# Designing a minibinder against a Crp/Fnr family transcriptional regulator

The target is a Crp/Fnr family transcriptional regulator from Thiohalocapsa. The structures and binding outcomes below all came from computation; nothing was measured at the bench.

Target sequence: MSIDAAISQCPVFQGVPLTRARALLAGGQQRTIATGEILIDEGLPNEHLHLVLSGRLRVMLPINESRFRTVHLADLEMGALTGEYSAFDQRPASARVSAVETTVLLSQRAHAFTAALDQDPETAKHVYRNLLELLIERLRATDAEAEVIIPV

Starting binder: DYDEFDELAELLREFVRRSDGDADDFARFFRSLLRFFLRAAYSGRNPRPYIRRLISILKKFLRRQ

Modelled complex:
Amino acid sequence: MSIDAAISQCPVFQGVPLTRARALLAGGQQRTIATGEILIDEGLPNEHLHLVLSGRLRVMLPINESRFRTVHLADLEMGALTGEYSAFDQRPASARVSAVETTVLLSQRAHAFTAALDQDPETAKHVYRNLLELLIERLRATDAEAEVIIPV
Amino acid sequence: DYDEFDELAELLREFVRRSDGDADDFARFFRSLLRFFLRAAYSGRNPRPYIRRLISILKKFLRRQ
């Protein structure tokens, strides 16, 4: 699976020319992770973003002292970007991301991504708009889940 | 039927359209909003109060332009 194909399907890069999106990911490293491998874990530092080139990741909240069952948040396939928190805040990861099948990623350092955005304001406007729209949809899903799952 | 999420999305699109002159200030402002959004999305709480606050902030900002 090509990096260009994954970029073309990535909602974060909607409206961004391919050459510009490649520049944001320049210096990134291709990685393969196995079923069950944890890519990002809740409460731990994360300094990378990951574009899924093939396979499937699962975003979830694991069992801990105050949570007695896992909470599934999303599955991510080719063209999905994860780890975006690392680009924009300095807090520990809010969820676990792990592979549910063999998954190939392009992994980019969060600081390299934001530095590239700072050097290209035209591209940055599209990327920030796309990220905000994706976050609004995540918030809408969270609101719907709270109304159904947690009646008060 | 439009709701608060649709209103927020439209205000954000308007902000993006109007903010084409000063790239550094635009990026800094967006990063501040993204950070707030990220905290709200994964708080495990009802996001509606956060959405209402963001709408208020964006309306005030857009009025000054």

## F5Y + V16A

In the presence of F5Y + V16A, binding to the target was predicted to be enhanced, so both swaps were carried forward. Binder Phe5, on the first helix, had packed against the target's Ile136, Leu139, Arg140 and Asp143, and Tyr5 kept all four neighbors. Val16, further along that helix, had rested on target Arg129, which Ala16 only grazed. Tyrosine's hydroxyl may suit the charged residues near position 5, but the two swaps were never separated.

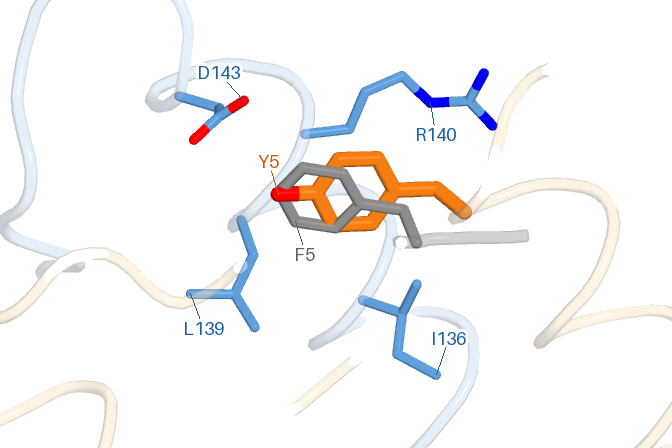
F5Y on the binder, with the old side chain in gray, the new one in orange, and target residues Ile136, Leu139, Arg140 and Asp143 in blue. Each close-up shows one of several predicted models, with close polar atoms joined by dashes; some don't hold up in repeat predictions, and the text doesn't count them.

## Y42F

So here's the deal with the Y42F variant: it was predicted to bind the target worse, and the baseline kept its tyrosine. Tyr42, on the binder's second helix, had hydrogen-bonded to target Asp89 and packed on Asp89, Arg91 and Pro151. Phe42 kept only a faint touch on Ile149. Phenylalanine has no hydroxyl, so the lost hydrogen bond probably contributed.

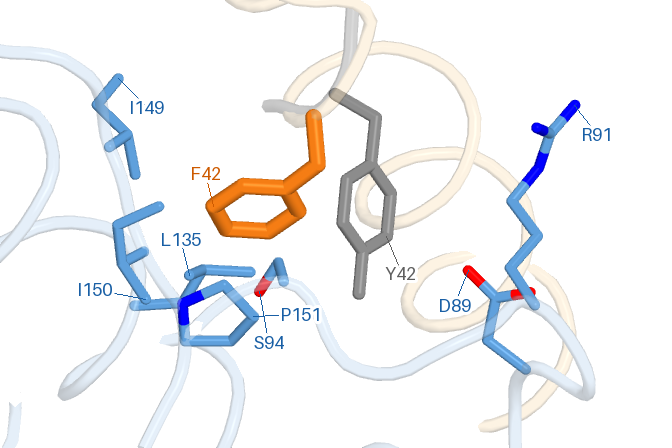
Y42F on the binder, beside target residues Asp89, Arg91, Ser94 and Pro151.

## A27F + L38K

Carrying A27F + L38K, the binder was predicted to bind far worse than the baseline, and neither swap was kept. Both positions are on the second helix. Phe27 touched the same target residues as Ala27 had, Ala124 and Tyr128. Leu38 had packed on Tyr85 and Leu135; Lys38 lost Leu135 but gained a salt bridge with Asp89. The whole binder also shifted on the target. Phenylalanine is much larger than alanine and may have helped push it, though the pair can't be untangled.

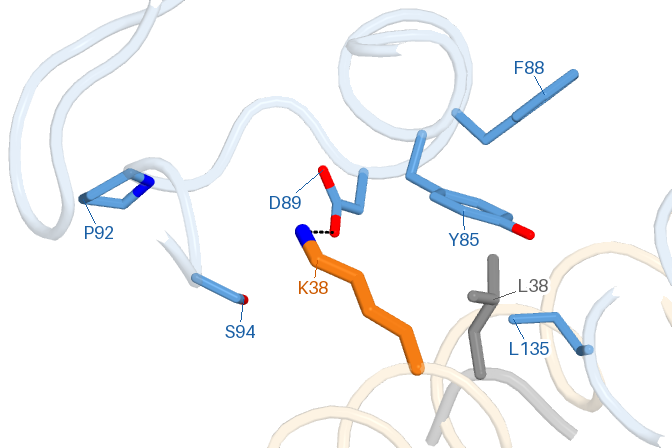
L38K on the binder, near target residues Tyr85, Phe88, Asp89 and Leu135.

## D3Y + F30I

The D3Y + F30I variant probably binds much less strongly, by the model's reckoning, so the baseline stood. Asp3, in the loop before the first helix, had formed a salt bridge with target Arg140, while Tyr3 found no lasting partner. On the second helix, Phe30 had packed on Lys125, Tyr128, Arg129 and Leu132; Ile30 held only Tyr128 and Leu132. Isoleucine is smaller than phenylalanine, and its reduced reach may be part of the story.

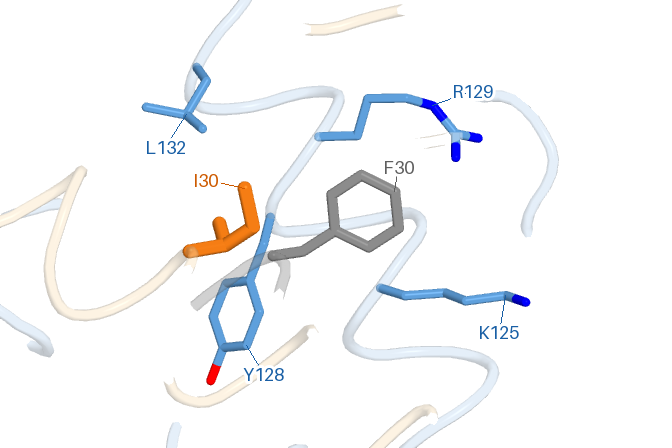
F30I on the binder, facing target residues Lys125, Tyr128, Arg129 and Leu132.

## F26Q + F30L

In the model, F26Q + F30L rendered the binder stickier toward the target, and the pair joined the baseline. Both sit on the second helix. Phe26 had packed on target Lys125, whereas Gln26 hydrogen-bonded to it. Leu30 gave up Phe30's contact with Arg129 but held Lys125, Tyr128 and Leu132. A polar glutamine may suit a charged lysine better than a greasy ring does, though the credit belongs to the pair.

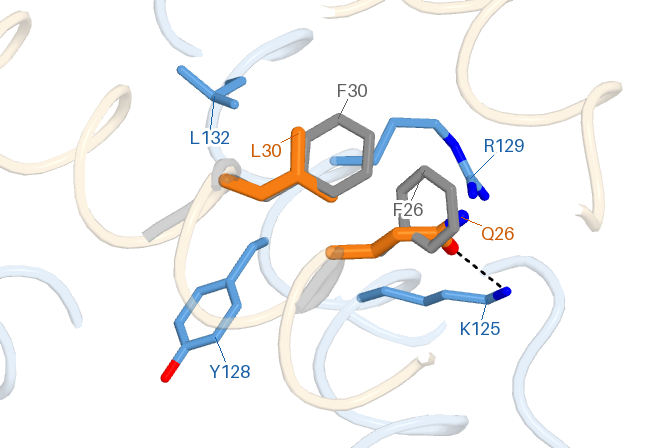
F26Q and F30L on the binder, with target residues Lys125, Tyr128, Arg129 and Leu132.

## L12F + A23W

In the presence of L12F + A23W, binding to the target was predicted to be greatly diminished, and both swaps were dropped. On the first helix, Leu12 had packed on target Leu132; Phe12 added Glu133 and Ile136. On the second, Ala23 had packed on Pro121; Trp23 added Glu122 and Lys125. The wider contacts don't explain the drop. Two much bulkier side chains may simply have fitted poorly.

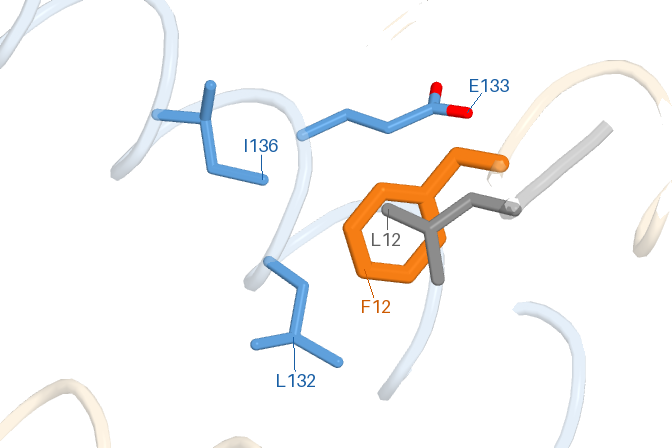
L12F on the binder, near target residues Leu132, Glu133 and Ile136.

## Y42F on the newer baseline

So here's the deal with the Y42F variant this time: it was predicted to bind the target about the same, and the tyrosine stayed. In this baseline Tyr42 packed on target Arg91 and Ser94 without a hydrogen bond to Asp89. Phe42 packed on Ser94 and Pro151. With no hydrogen bond to lose, dropping the hydroxyl plausibly cost little.

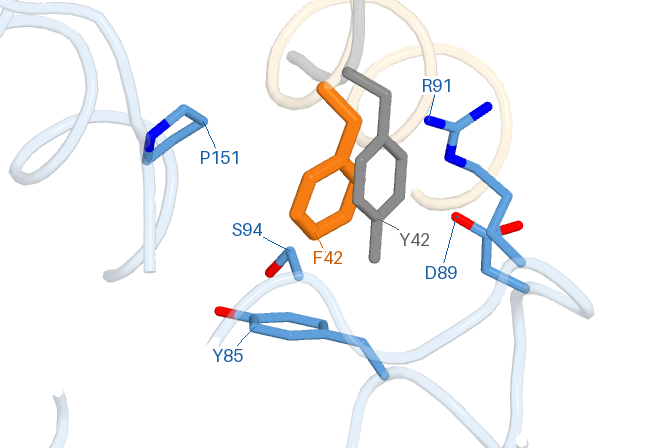
Y42F on the binder, beside target residues Tyr85, Asp89, Arg91, Ser94 and Pro151.

## A23L

Carrying A23L, the binder was predicted to bind like the baseline, which was left unchanged. Ala23, near the start of the second helix, had packed on target Pro121, and so did Leu23. Nearby, binder Ala27 lost its contacts with Lys125 and Tyr128, while Gln26 began packing on Lys125. Leucine's extra size seems to have brought no useful new partner.

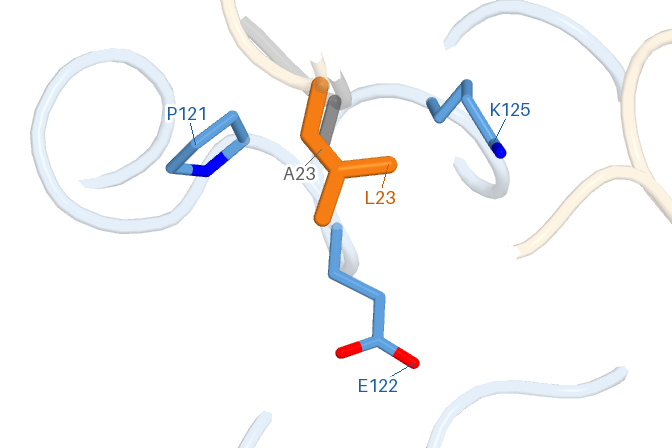
A23L on the binder, close to target residues Pro121, Glu122 and Lys125.

## F37L

The F37L variant probably binds more strongly, according to the prediction, and Leu37 was carried forward. Phe37, on the second helix, had packed on the target's Leu132, Leu135, Ile136 and Leu139. Leu37 kept the three leucines and let go of Ile136. Both side chains are greasy, as this surface is, so the smaller leucine may just be an easier fit.

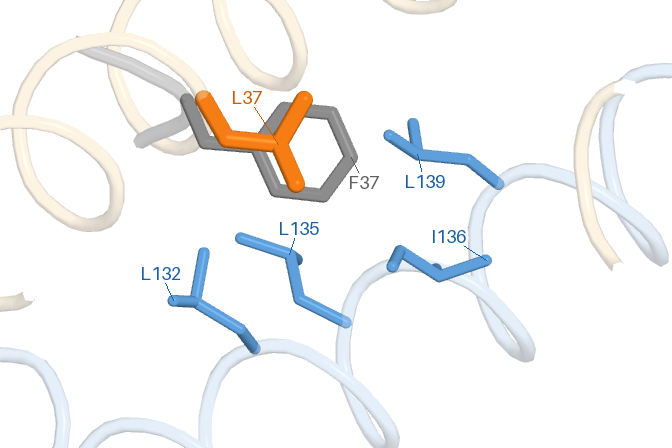
F37L on the binder, against target residues Leu132, Leu135, Ile136 and Leu139.

## A27I + L34Q

In the model, A27I + L34Q rendered the binder far less sticky toward the target, and neither swap was kept. On the second helix, Ile27 held Ala27's contacts with Pro121 and Tyr128 and added Ala124 and Lys125. Leu34 had packed on Tyr85, Phe88, Leu131 and Leu132. Gln34 kept only Phe88 and Leu132, and its side chain hydrogen-bonded to the backbone of Tyr128. A polar side chain is a poor match for such greasy surroundings, which may account for some of the loss.

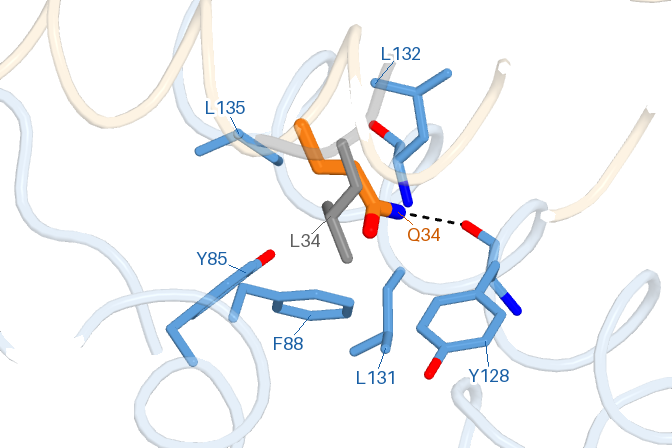
L34Q on the binder, among target residues Tyr85, Phe88, Tyr128, Leu131 and Leu132.

## R13N + Y42F

In the presence of R13N + Y42F, binding to the target appeared unaffected in the prediction, and the baseline stood. Arg13, on the first helix, had packed on target Glu133 and formed a salt bridge with it; Asn13 hardly reached it. Phe42 kept Tyr42's contact with Arg91 and added Asp89 and Ser94. Asparagine carries no charge to replace the salt bridge, but the added packing at 42 may have made up for it.

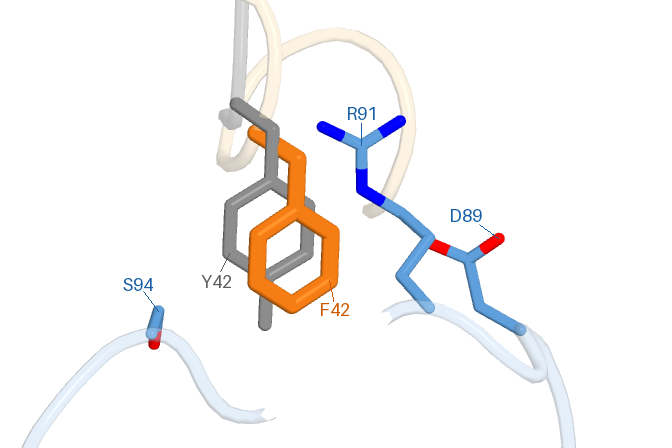
Y42F on the binder, next to target residues Asp89, Arg91 and Ser94.

## D3I + Y42F

So here's the deal with the D3I + Y42F variant: it was predicted to bind the target about the same, so nothing was carried forward. Ile3 lost Asp3's salt bridge with target Arg140 and found no steady replacement. Phe42 kept Arg91 and added Asp89, Ser94 and Pro151. Isoleucine can't pair with a charge, yet the combined result suggests that this salt bridge wasn't decisive.

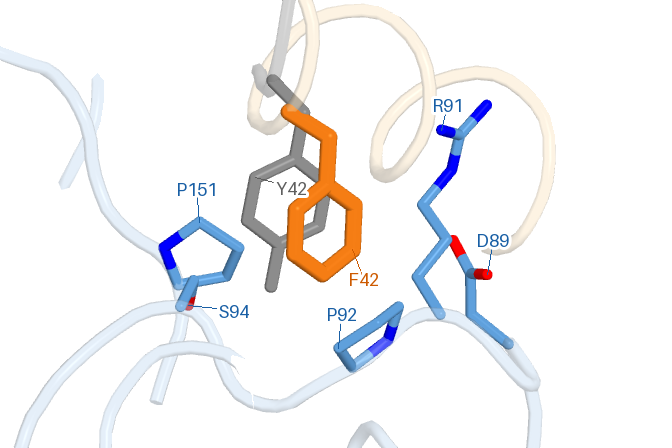
Y42F on the binder, near target residues Asp89, Arg91, Ser94 and Pro151.

## D24E + Y42F

Carrying D24E + Y42F, the binder was predicted to bind like the baseline, which stayed as it was. Asp24, on the second helix, had packed on target Pro121, and Glu24 did the same. Phe42 kept Arg91 and gained Ser94. Aspartate and glutamate share a negative charge, so a small change there is unsurprising.

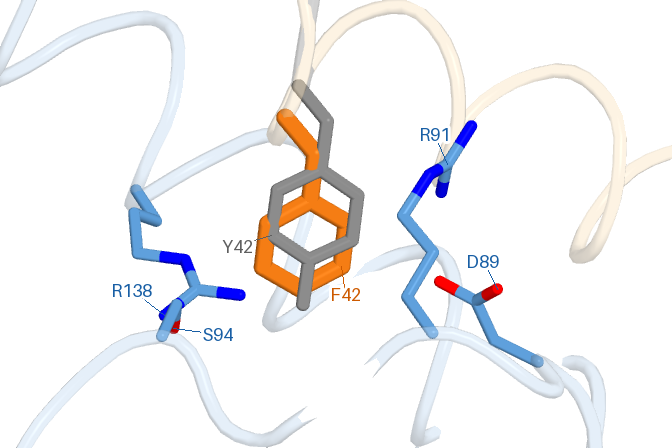
Y42F on the binder, beside target residues Asp89, Arg91 and Ser94.

## R13W + L34V

The R13W + L34V variant probably binds less strongly, the model suggested, and both swaps were set aside. Trp13 swapped Arg13's salt bridge with target Glu133 for a hydrogen bond to it, and also packed on Arg129. Val34 held Leu132 and picked up Tyr128, but lost Leu34's contacts with Tyr85, Phe88 and Leu131. Valine is shorter than leucine and may fill this greasy region less well.

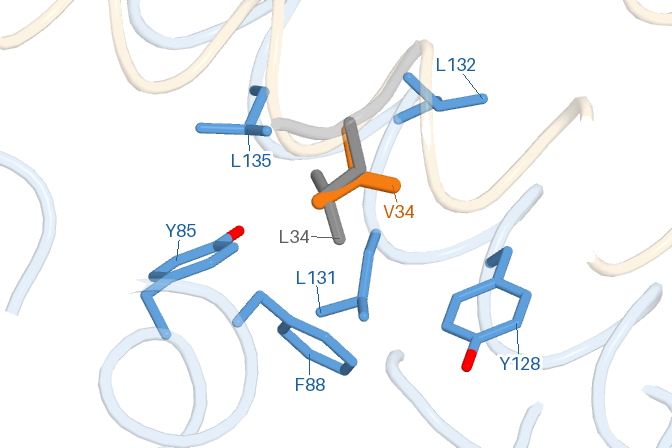
L34V on the binder, among target residues Tyr85, Phe88, Tyr128, Leu131 and Leu132.

## R39G + Y42F

In the model, R39G + Y42F rendered the binder no more or less sticky toward the target, so the baseline kept both original residues. Arg39, on the second helix, had only brushed target Arg91, and so did Gly39. Phe42 packed on Arg91 just as Tyr42 had. Two arginines carry like charges, so little attraction was there to be lost.

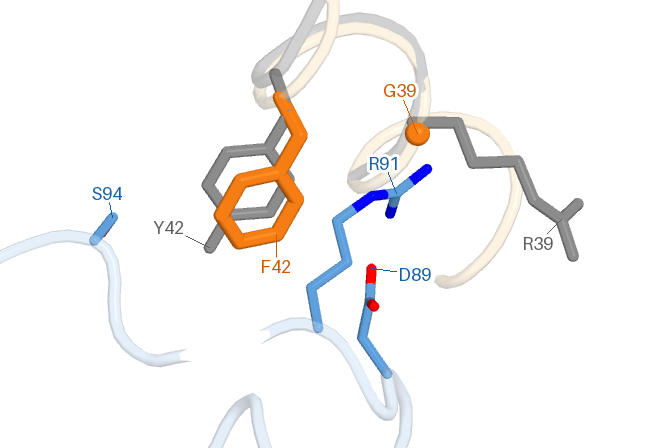
R39G and Y42F on the binder, facing target residues Asp89, Arg91 and Ser94.

## Y5F + L30W

In the presence of Y5F + L30W, binding to the target appeared unaffected in the prediction, and neither swap was adopted. Phe5 kept Tyr5's packing on Ile136, Leu139, Arg140 and Asp143 but lost its hydrogen bond to Asp143. Trp30 held Leu30's contacts with Lys125 and Tyr128 and added Arg129 and Leu132. The larger tryptophan may have offset the missing hydroxyl, though the pair hides any such trade.

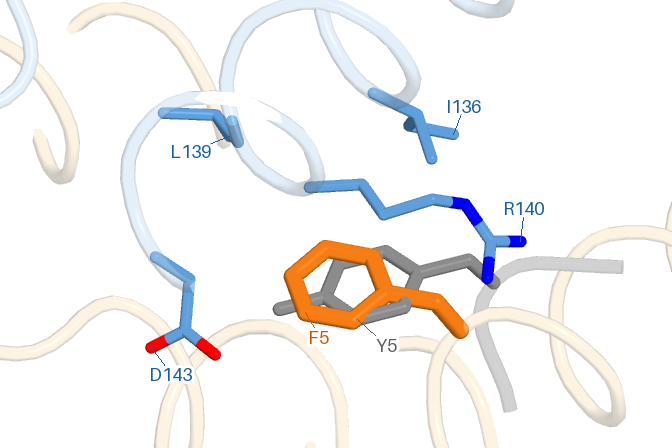
Y5F on the binder, with target residues Ile136, Leu139, Arg140 and Asp143.

## L34V + R48E

So here's the deal with the L34V + R48E variant: it was predicted to bind the target worse, and the baseline was kept. Val34 held Tyr85 and Leu132 but lost Phe88 and Leu131. Arg48, on the binder's third helix, had formed a salt bridge with target Asp143; Glu48 made no steady contact. Glutamate and Asp143 are both negative, so repulsion may have added to the loss.

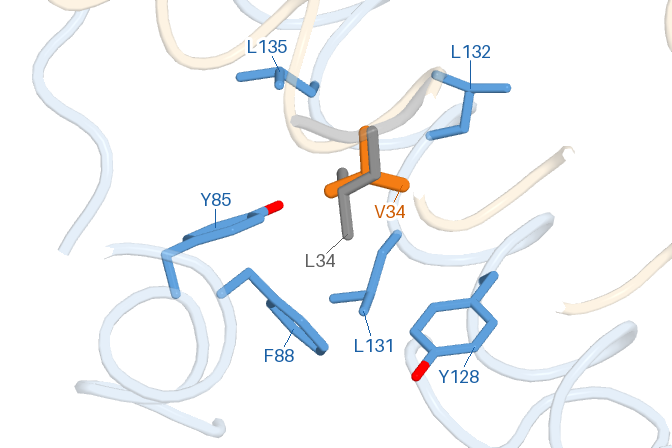
L34V on the binder, near target residues Tyr85, Phe88, Leu131 and Leu132.

## D24S + L37Y

Carrying D24S + L37Y, the binder was predicted to bind far worse than the baseline, and both swaps were rejected. Ser24 still packed on target Pro121. Tyr37 kept Leu132, Leu135 and Leu139 and added Ile136, so lost contacts at these positions don't explain the result. Tyrosine's polar hydroxyl may sit badly against so greasy a surface.

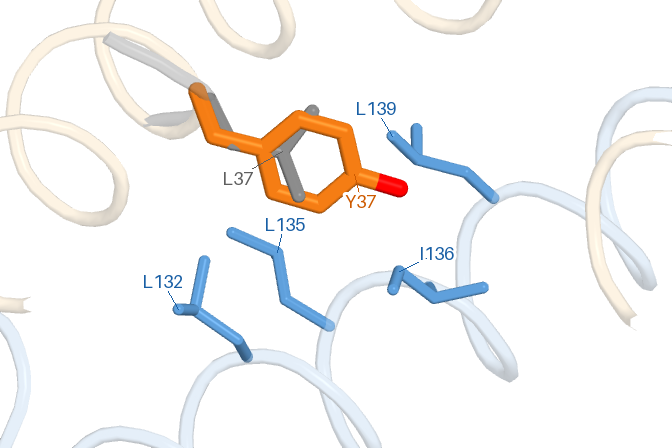
L37Y on the binder, against target residues Leu132, Leu135, Ile136 and Leu139.

## L12V

The L12V variant probably binds more strongly, in the model's estimate, and Val12 entered the baseline. Leu12, on the first helix, had packed on target Leu132; Val12 kept that and added Arg129. Elsewhere, binder Leu37 lost Leu132 and Leu139, so the contacts give a mixed account. The more compact valine may fit this spot more comfortably.

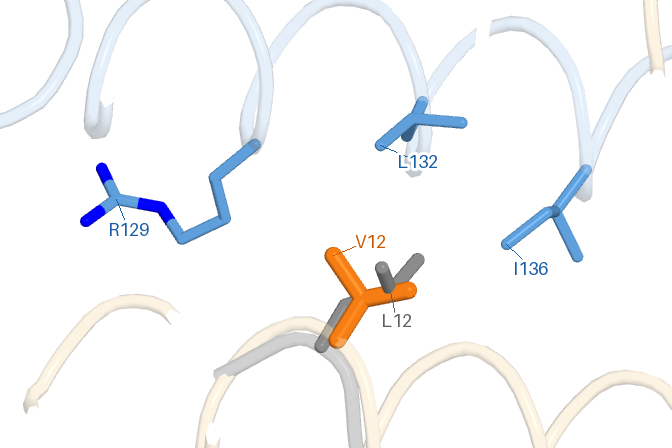
L12V on the binder, near target residues Arg129, Leu132 and Ile136.

## The final design

The best design overall carried F5Y, L12V, V16A, F26Q, F30L and F37L, and was predicted to bind far better than the starting binder.

Final binder: DYDEYDELAELVREFARRSDGDADDQARFLRSLLRFLLRAAYSGRNPRPYIRRLISILKKFLRRQ

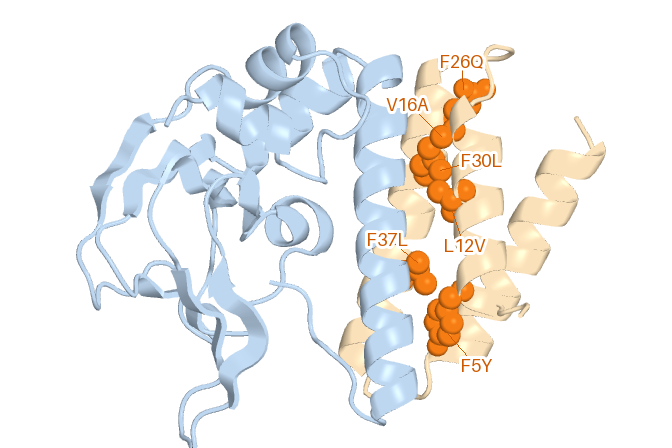
The final complex, with the target in pale blue, the binder in pale orange, and the side chains that differ from the start as orange spheres.

## What this target wants from a binder

The predictions favor a greasy second helix set against the target's Tyr85, Phe88, Leu131, Leu132 and Leu135. Leucine looks best at 34: glutamine and valine there both came with losses, though always alongside another swap. At 37, leucine beat phenylalanine on its own, and tyrosine appeared in a much weaker pair. Leucine also served well at 30, in company with Gln26, whose polar side chain suits target Lys125.

Size matters as well. Valine beat leucine at 12 on its own, while phenylalanine there belonged to a poor pair. Alanine is the cautious choice at 27, since both bulkier replacements came in much weaker designs, each with a polar swap nearby. Position 23 tolerated leucine.

Around this core, the modelled interface uses matched charges: binder Arg31 with target Asp118, Arg48 with Asp143, and Asp3 and Asp6 with Arg140. They aren't equally critical, as losing Asp3's pairing in D3I + Y42F cost little. Tyrosine is a sensible choice at 5, and at 42, where phenylalanine hurt only when a hydrogen bond to Asp89 was lost.

What to avoid, on these predictions, is polar side chains facing the greasy patch, extra bulk where small residues already fit, and a negative charge at 48 facing Asp143. More contact alone is no guarantee: several swaps touched more of the target and were still predicted to bind worse.